The target is the putative bacterial mRNA interferase YoeB.

Target sequence: MEIVFLPKANDDLDFWKKSGNSIVQKKIHSLLLAISDSPFEGIGKPEPLKYNLTGKWSRRINSEHRIIYAVSEIEQIIKIYSLRGHYN

Starting antibody Fv: VH: EVQLVESGGGLVKPGGSLRLSCAASGFTLSKYSMHWVRQTPEKRLEWVATISKLLDLPYFPDSVKGRFTISRDNAKNSLYLQMNSLRAEDTAVYYCARQAYSRVGGSYRYSEVWGQGTTVTVSS VL: DIVMTQTPLSLSVTPGQPASISCKSSQRPKPKMGNYHLNWYLQKPGQSPQLLIYYASSRASGVPDRFSGSGSGTDFTLKISRVEAEDVGVYYCMQSQNLPWTFGGGTKVEIK

Structure prediction before any mutation:
Amino acid sequence: MEIVFLPKANDDLDFWKKSGNSIVQKKIHSLLLAISDSPFEGIGKPEPLKYNLTGKWSRRINSEHRIIYAVSEIEQIIKIYSLRGHYN
Amino acid sequence: EVQLVESGGGLVKPGGSLRLSCAASGFTLSKYSMHWVRQTPEKRLEWVATISKLLDLPYFPDSVKGRFTISRDNAKNSLYLQMNSLRAEDTAVYYCARQAYSRVGGSYRYSEVWGQGTTVTVSS
Amino acid sequence: DIVMTQTPLSLSVTPGQPASISCKSSQRPKPKMGNYHLNWYLQKPGQSPQLLIYYASSRASGVPDRFSGSGSGTDFTLKISRVEAEDVGVYYCMQSQNLPWTFGGGTKVEIK
């Protein structure tokens, strides 16, 4: 299933690209590959989110940062909302 | 027409260095994950390098890690493989290859376009 | 590393007859949920490899329907229903699930 980066996610990718943090960059890449292959299982502790984020999922980049995403069944795509920060 | 053309192969002594080039035409190289794959004289195929479309991340097998580097020049639409500390077992035909398109390279992990190859011979 | 084992090493086939090539992987070449990252390539004499099959059974664009891929778990098969002269070459299976990506040793197909 194809991935689409929403505006904040694009900004976050630019941040990580400019950061030069290769450890985080490689982790993000492996997580996005895993999300693309199997959006509800795999590495990074996939969790469904609650409350105002119901319908979205998270995967752990590290202690500080998460990837926040949702699957659109109608569009047959995975929307990436964020690749920086920690919710909850 | 989509094409990949490798160059820069040749004869080199063990311990030497060589830089391979891959000129891409008919597509924008930076939109794809790109690979180097080599074919030994025994006709075995070995993956030797990847540069991901997402974040330009390099990946290598242990056999070449630390000796080879991969890069691309988007302005020249070209991919490069820098090979240092060459060994006899690095003797091969080197192909550059384009991965099938996907946004992050996860869905279609196979090489759909290959160049003609360039020959590297490492011998005393 | 995932080891890919192909059999046979070579085939000599009468034109119009079927051919079958086996590929076994040392580990399952797929994520828990998702497709097999198991691919087949053909290298014709004097040419570079070309993609035939991806996801174990999907034919690449322009590949004739006499080529079919099948299999699951760690056991995969490429079949050619009726071998033609243009099918001569070396066939490779390849897994792209785990780095390093690894190829089978190849199967040479000839016409007798």
């Amino acid at each position: 299933m194809e991935i689409v980066f929403l505006p904040k996610a694009n900004d976050d990718l630019d941040f990580w690209k400019k950061s030069g943090n290769s450890i985080v960059q490689k982790k993000i890449h492996s997580l996005l590959l895993a999300i693309s292959d199997s959006p509800f299982e795999g590495i990074g502790k996939p969790e469904p989110l609650k409350y105002n984020l119901t319908g979205k999922w998270s995967r752990r980049i590290n202690s500080e940062h998460r990837i926040i995403y949702a699957v659109s069944e109608i569009e047959q795509i995975i929307k990436i909302y964020s690749l920086r920060g920690h919710y909850n | 027409e989509v094409q990949l053309v490798e160059s820069g192969g040749g004869l080199v002594k063990p311990g030497g260095s060589l830089r391979l080039s891959c000129a891409a035409s008919g597509f924008t190289l930076s939109k794809y994950s790109m690979h180097w794959v080599r074919q030994t004289p025994e006709k075995r195929l070995e993956w030797v390098a990847t540069i991901s479309k997402l974040l330009d991340l390099p990946y290598f097998p242990d056999s070449v890690k630390g000796r080879f580097t991969i890069s691309r020049d988007n302005a020249k639409n070209s991919l490069y493989l820098q090979m240092n500390s060459l060994r006899a077992e690095d003797t091969a035909v080197y192909y550059c290859a384009r991965q099938a398109y996907s946004r992050v390279g996860g869905s279609y992990r196979y090489s759909e376009v290959w160049g003609q190859g360039t020959t590297v011979t490492v011998s005393s | 590393d995932i080891v890919m084992t192909q059999t046979p090493l070579s085939l000599s086939v009468t034109p119009g007859q079927p051919a079958s090539i086996s590929c076994k992987s040392s580990q399952r070449p797929k994520p828990k949920m998702g497709n097999y990252h198991l691919n087949w390539y053909l290298q014709k004499p004097g040419q570079s490899p070309q993609l035939l099959i991806y996801y174990a059974s999907s034919r690449a664009s322009g590949v004739p329907d006499r080529f079919s891929g099948s299999g699951s778990g760690t056991d995969f098969t490429l079949k050619i229903s009726r071998v033609e002269a243009e099918d001569v070459g070396v066939y490779y299976c390849m897994q792209s699930q785990n780095l390093p990506w690894t190829f089978g040793g190849g199967t040479k197909v000839e016409i007798k």

Every structure and outcome here reflects a computational prediction of the interface, not a laboratory measurement.

The first trial made heavy-chain L55F in CDR-H2 (numbering runs sequentially along each chain), and predicted affinity increased greatly. Leucine had touched the target's Lys17 and Gln25. Phenylalanine kept both and also reached Leu13, Trp16 and Ile28, suggesting that its broad ring fills this largely nonpolar helical patch more completely. Although heavy-chain Pro58 and Tyr59 loosened their hold on target Lys26, the variant became the current lead.

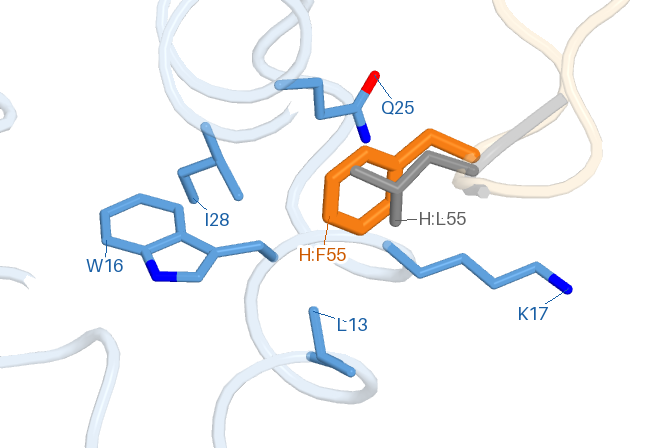
Heavy-chain L55F, with the old side chain in gray, the new one in orange, and target Leu13, Trp16, Lys17, Gln25 and Ile28 in blue. Dashes in these pictures mark polar contacts in a single prediction; the description keeps to bonds found in a majority of the models.

Light-chain K32A, in CDR-L1, left predicted affinity about the same. Lysine's salt bridge to target Glu41 disappeared, but alanine still touched that residue and made a backbone hydrogen bond to target Ser38, while light-chain Met33 reached target Phe40. Either the new contacts compensated or the salt bridge was worth little. The substitution was not kept.

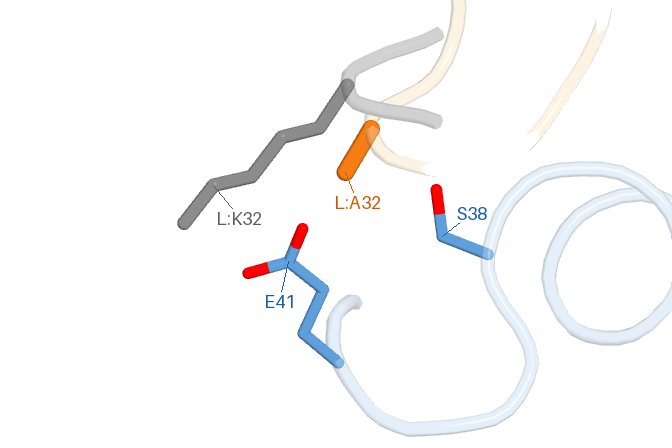
Light-chain K32A beside target Ser38 and Glu41.

Pairing heavy-chain S102L in CDR-H3 with light-chain K32S brought a large predicted loss. Ser102 had only grazed target Glu2, and leucine found no consistent partner. Light-chain Ser32 replaced the salt bridge to target Glu41 with a hydrogen bond. These modest changes do not explain so large a drop.

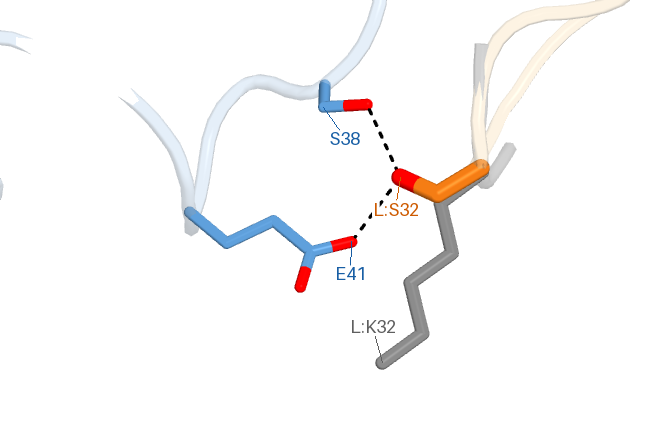
Light-chain K32S with target Ser38 and Glu41.

Heavy-chain L54F/L57D/V104Y gave a far poorer predicted binder. In the current lead, Leu54 rested against target His29, Leu57 against target Gln25, Lys26 and His29, and Val104 against the strand residues Ile3 and Phe5 of the target. The variant could not be placed reliably, so its contacts are unknown. Adding two bulky rings and a charge at these nonpolar contacts may have spoiled the fit.

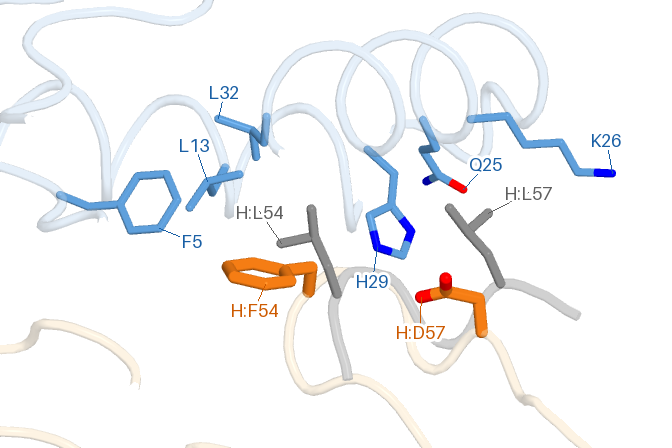
Heavy-chain L54F/L57D among target Phe5, Leu13, Gln25, Lys26, His29 and Leu32.

With heavy-chain P58E in CDR-H2, predicted binding was essentially unchanged. Proline had been at the edge of contact with target Lys26. Glutamate hydrogen-bonded to that lysine through its backbone, and heavy-chain Tyr59 touched it again, but the added negative charge formed no salt bridge. The current lead kept its proline.

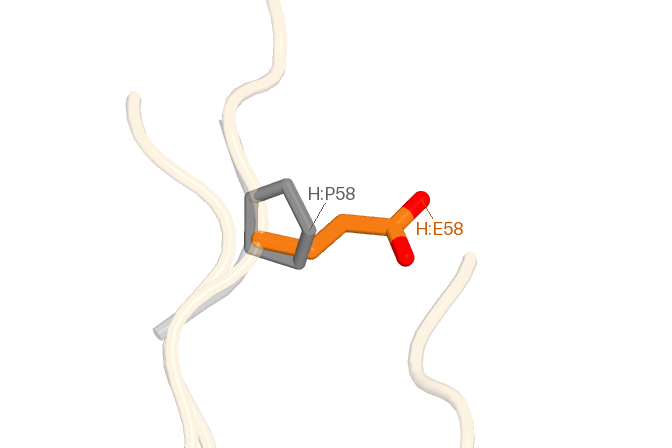
Heavy-chain P58E, with no target residue near enough to be drawn.

Light-chain K32R also came out level by the score and was set aside. Arginine reproduced lysine's contact and salt bridge with target Glu41, as one long, positive side chain often can for another. Since alanine had done about as well, the charge here appeared dispensable.

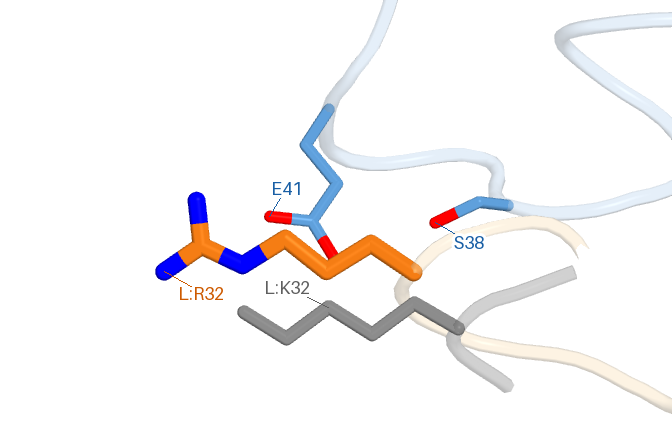
Light-chain K32R next to target Ser38 and Glu41.

The next trial combined heavy-chain F55E/G106L with light-chain M33K, and predicted affinity decreased sharply. No dependable binding arrangement emerged. Glutamate would be a poor match for target Leu13, Trp16 and Ile28, which had surrounded the phenylalanine ring. Heavy-chain Gly106 had only skimmed target Leu33, and light-chain Met33 target Asp37 and Ser38, but changes there could also have disturbed the loops.

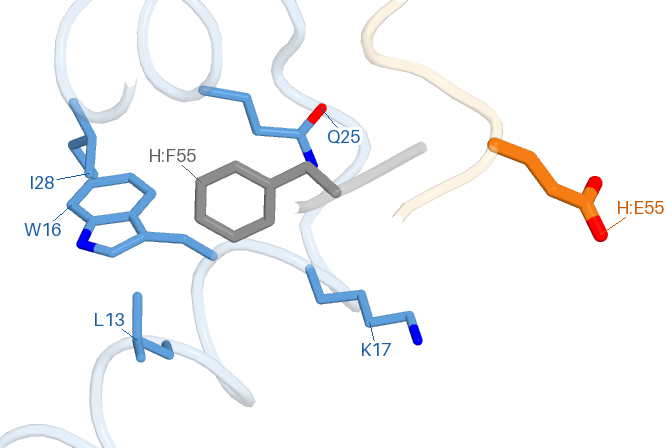
Heavy-chain F55E, laid onto the earlier design's pose, with target Leu13, Trp16, Lys17, Gln25 and Ile28.

Heavy-chain S107D, in CDR-H3, produced neither a predicted gain nor a loss. Serine had hydrogen-bonded to target Ser36, and aspartate did the same. Both are short and polar, and the charge apparently added nothing, so Ser107 stayed.

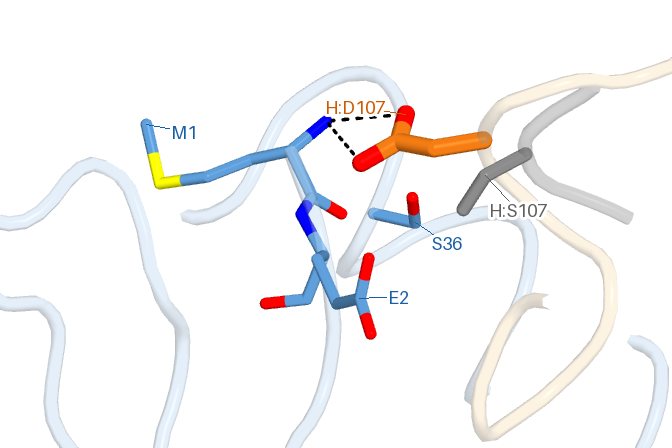
Heavy-chain S107D near target Met1, Glu2 and Ser36.

Heavy-chain L54N/P58D was far inferior by the score. Asn54 touched target Leu13 where leucine had touched His29, and Asp58 lost proline's faint contact with target Lys26. The binder shifted, separating heavy-chain Val104 from target Ile3 and Phe5, and heavy-chain Leu57 from target Gln25. New contacts with target Glu2, Ser36 and Asp37 apparently could not repay the lost nonpolar packing.

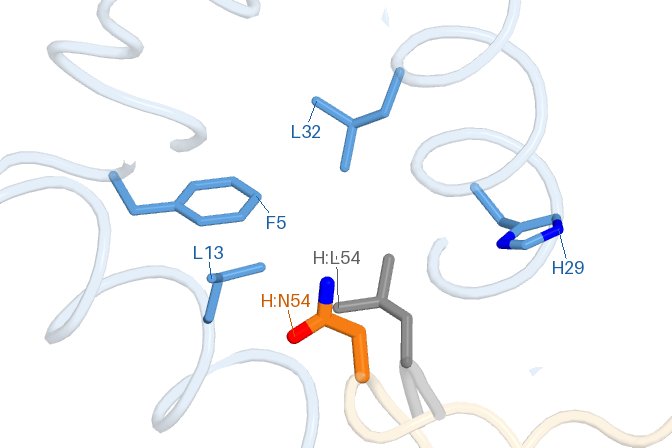
Heavy-chain L54N with target Phe5, Leu13, His29 and Leu32.

Heavy-chain S52R/L57H/Y108A led to a large predicted loss. Arg52 pressed against target His29, which serine had scarcely reached, while His57 kept target Gln25 and Lys26 but let go of His29. Heavy-chain Tyr59 lost both its packing and its hydrogen bond with that histidine, and heavy-chain Ser107 lost its bond to target Ser36. Position 108 had no stable contact before or after. One reading is that the new CDR-H2 side chains displaced better partners of the histidine.

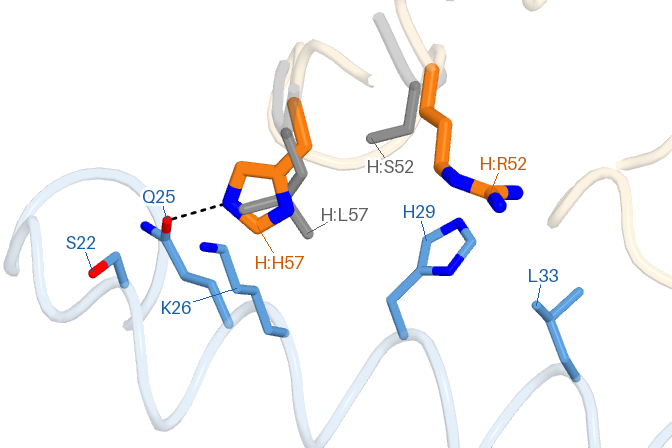
Heavy-chain S52R/L57H facing target Ser22, Gln25, Lys26, His29 and Leu33.

Heavy-chain F55W/S102H/V104Y made a poorer predicted binder. Tryptophan retained phenylalanine's contacts and added a hydrogen bond to the backbone of target Leu13, and heavy-chain Pro58 and Tyr59 re-engaged target Lys26. His102, like serine, only brushed target Glu2. Tyr104, however, kept target Phe5 while losing Ile3. Compact valine may suit that strand better, though this trial cannot separate the three substitutions.

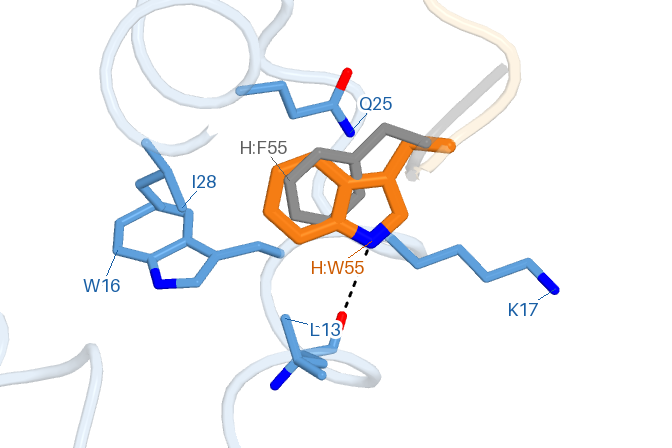
Heavy-chain F55W amid target Leu13, Trp16, Lys17, Gln25 and Ile28.

With heavy-chain S52Y/L57Y/S107F, predicted affinity decreased. Tyr52 leaned on target His29, Tyr57 held target Lys26 and His29 but lost Gln25, and Phe107 traded the hydrogen bond to target Ser36 for contact with Met1 and Glu2. Heavy-chain Leu54 also reached target Leu13, and light-chain Met33 reached target Pro39 and Phe40. Touching more of the target evidently did not guarantee a better fit.

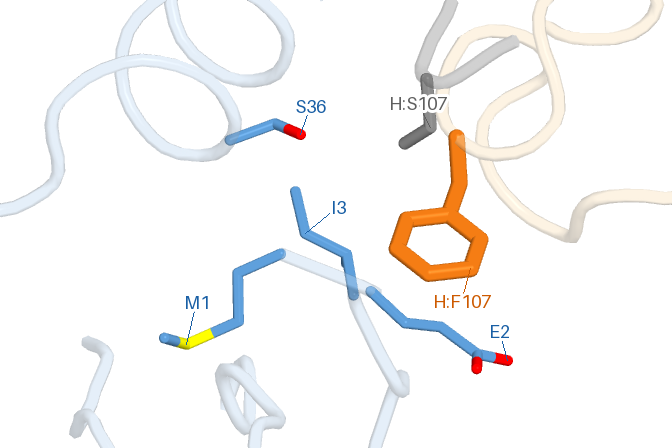
Heavy-chain S107F beside target Met1, Glu2, Ile3 and Ser36.

Heavy-chain S52K/F55I/R109S was a much poorer predicted binder, and it sat differently on the target. Lys52 left the vicinity of target His29 to form a salt bridge with Glu2 and a hydrogen bond to the backbone of Ile3. Ile55 met target Phe5, Leu13 and Leu32, keeping only Leu13 from the ring's patch. In CDR-H3, Ser109 offered nothing in place of arginine's salt bridge to target Asp37. Removing the ring and the salt bridge together may have freed the binder to move.

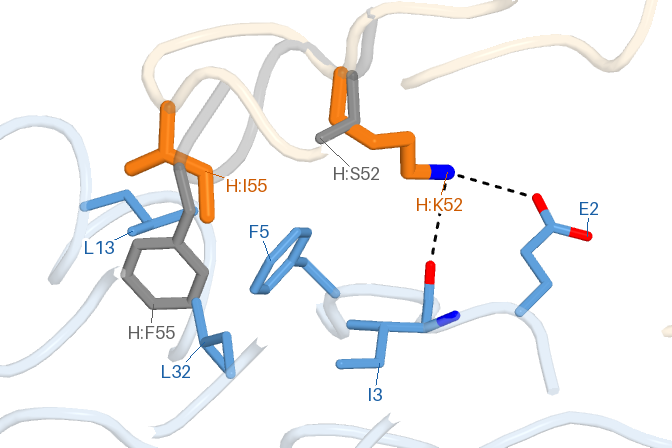
Heavy-chain S52K/F55I, with the old binder laid onto the new pose, near target Glu2, Ile3, Phe5, Leu13 and Leu32.

Combining heavy-chain S33D/S111L with light-chain K32A yielded a predicted gain. Neither heavy-chain position, 33 in CDR-H1 or 111 in CDR-H3, contacted the target consistently before or after. Light-chain Ala32 again exchanged the salt bridge to target Glu41 for a backbone hydrogen bond to Ser38. Light-chain Met33 gained a backbone-to-backbone hydrogen bond with target Asp37 and contact with Pro39, while heavy-chain Ser107 lost its bond to target Ser36. Because K32A alone had been neutral, one or both heavy-chain substitutions probably contributed, perhaps by shaping the loops. All three were carried into the current lead.

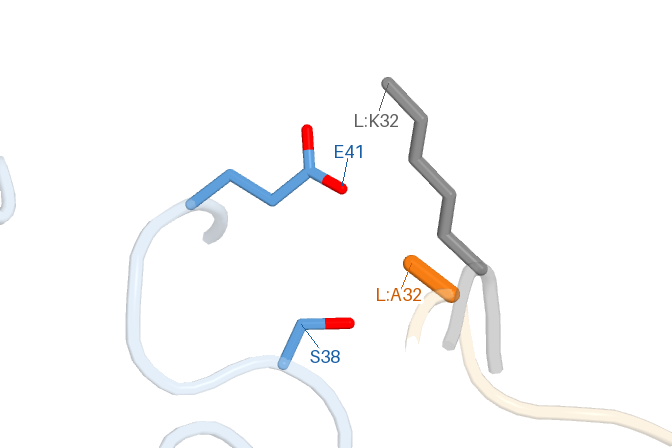
Light-chain K32A shown with target Ser38 and Glu41.

Heavy-chain S52H was inferior by the score to this new lead. Histidine both touched and hydrogen-bonded to target His29, which serine had hardly reached, so the contacts alone do not explain the result. Arginine, tyrosine and lysine here had also appeared only in losing variants, which suggests that the position is best left small.

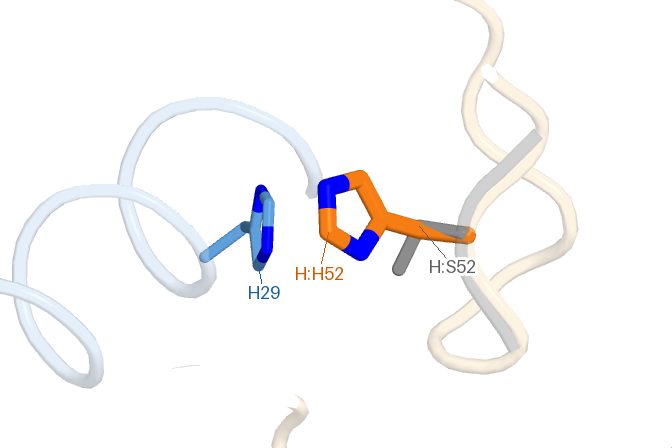
Heavy-chain S52H next to target His29.

When heavy-chain L57Y was joined with light-chain A32G, predicted affinity decreased steeply. Tyrosine touched target Ser22 and Lys26, giving up leucine's contacts with Gln25 and His29. Glycine kept the backbone hydrogen bond to target Ser38, and light-chain Met33 switched its backbone bond from target Asp37 to Ser38. Heavy-chain Val104 reached target Leu32, and heavy-chain Ser107 regained its bond to target Ser36. A worse fit along the helix, or a floppier CDR-L1, may have outweighed those additions.

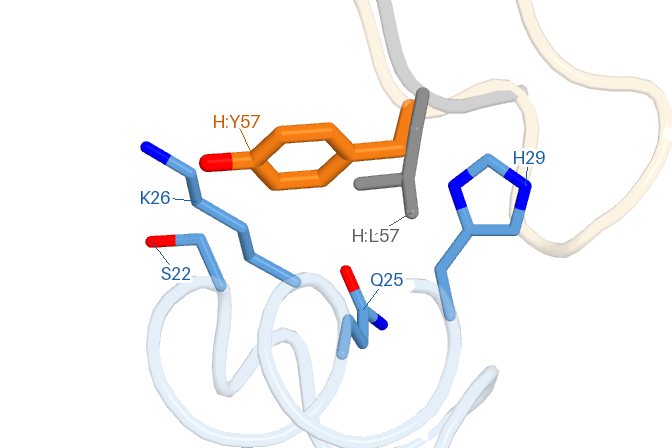
Heavy-chain L57Y alongside target Ser22, Gln25, Lys26 and His29.

Heavy-chain S107R together with light-chain P31R gave a better predicted binder. Arg107 only grazed target Met1 and Ser36, as serine had, along with Glu2. Arg31, in CDR-L1, replaced proline's firmer contact with target Asp37 by a light touch on Asp37 and Ser38. Elsewhere, light-chain His37 gained a hydrogen bond to target Asp37 as light-chain Met33 lost its own, and heavy-chain Val104 reached target Leu32. Positive charge near these acidic target residues may have helped, as may small loop adjustments, but neither arginine was tested alone. Both were kept.

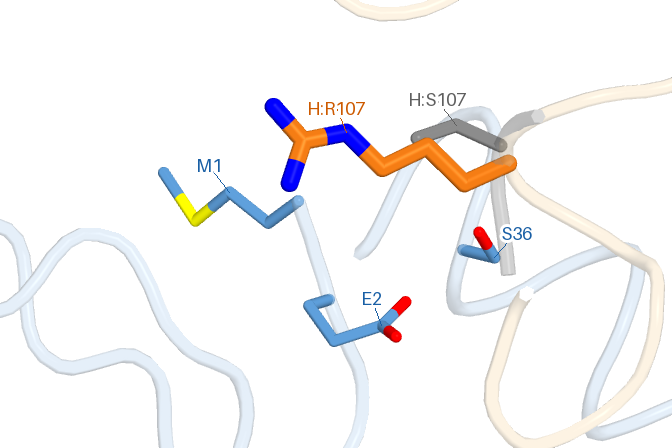
Heavy-chain S107R near target Met1, Glu2 and Ser36.

That variant was the best overall, a far better predicted binder than the start, with a confidently modelled interface. It carried heavy-chain S33D/L55F/S107R/S111L and light-chain P31R/K32A.

Final sequence: VH: EVQLVESGGGLVKPGGSLRLSCAASGFTLSKYDMHWVRQTPEKRLEWVATISKLFDLPYFPDSVKGRFTISRDNAKNSLYLQMNSLRAEDTAVYYCARQAYSRVGGRYRYLEVWGQGTTVTVSS VL: DIVMTQTPLSLSVTPGQPASISCKSSQRPKRAMGNYHLNWYLQKPGQSPQLLIYYASSRASGVPDRFSGSGSGTDFTLKISRVEAEDVGVYYCMQSQNLPWTFGGGTKVEIK

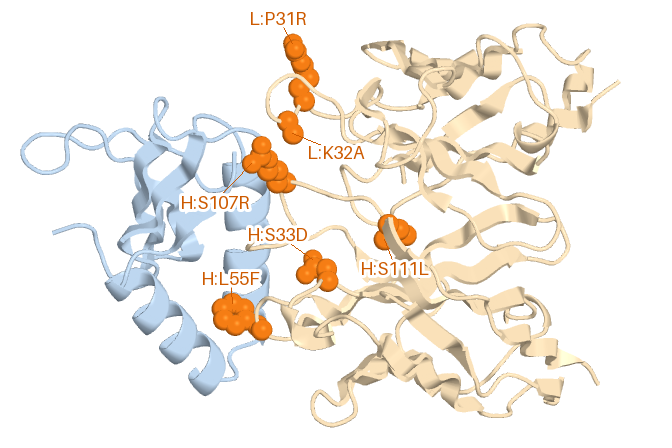
The whole final complex, with the target in pale blue, the binder in pale orange and the side chains that differ from the start as orange spheres.

Against YoeB, the predictions favor above all a phenylalanine at heavy-chain 55, set among target Leu13, Trp16, Lys17, Gln25 and Ile28. Around target His29, they favor heavy-chain leucines at 54 and 57, a hydrogen-bonding tyrosine at 59 and a small serine at 52. In CDR-H3, Arg103 lies along target Glu2 and Ile3, and compact, nonpolar Val104 covers target Ile3, Phe5 and Leu32. Target Asp37 is the polar anchor, taking a salt bridge from heavy-chain Arg109 and a hydrogen bond from light-chain His37.

The edges are more forgiving in the predictions. Heavy-chain 58 and 107 each tolerated an acidic residue, and light-chain 32 did not need its salt bridge. The arginines at heavy-chain 107 and light-chain 31 are supported only as a pair, and heavy-chain Asp33 and Leu111 only alongside light-chain Ala32. The predictions argue against bulk at heavy-chain 52 and, on the weaker evidence of combined substitutions, against polar or aromatic replacements for heavy-chain Leu54 and Leu57, tyrosine in place of Val104, and the removal of Phe55 or Arg109. They favor preserving the fit of this core over simply adding contacts.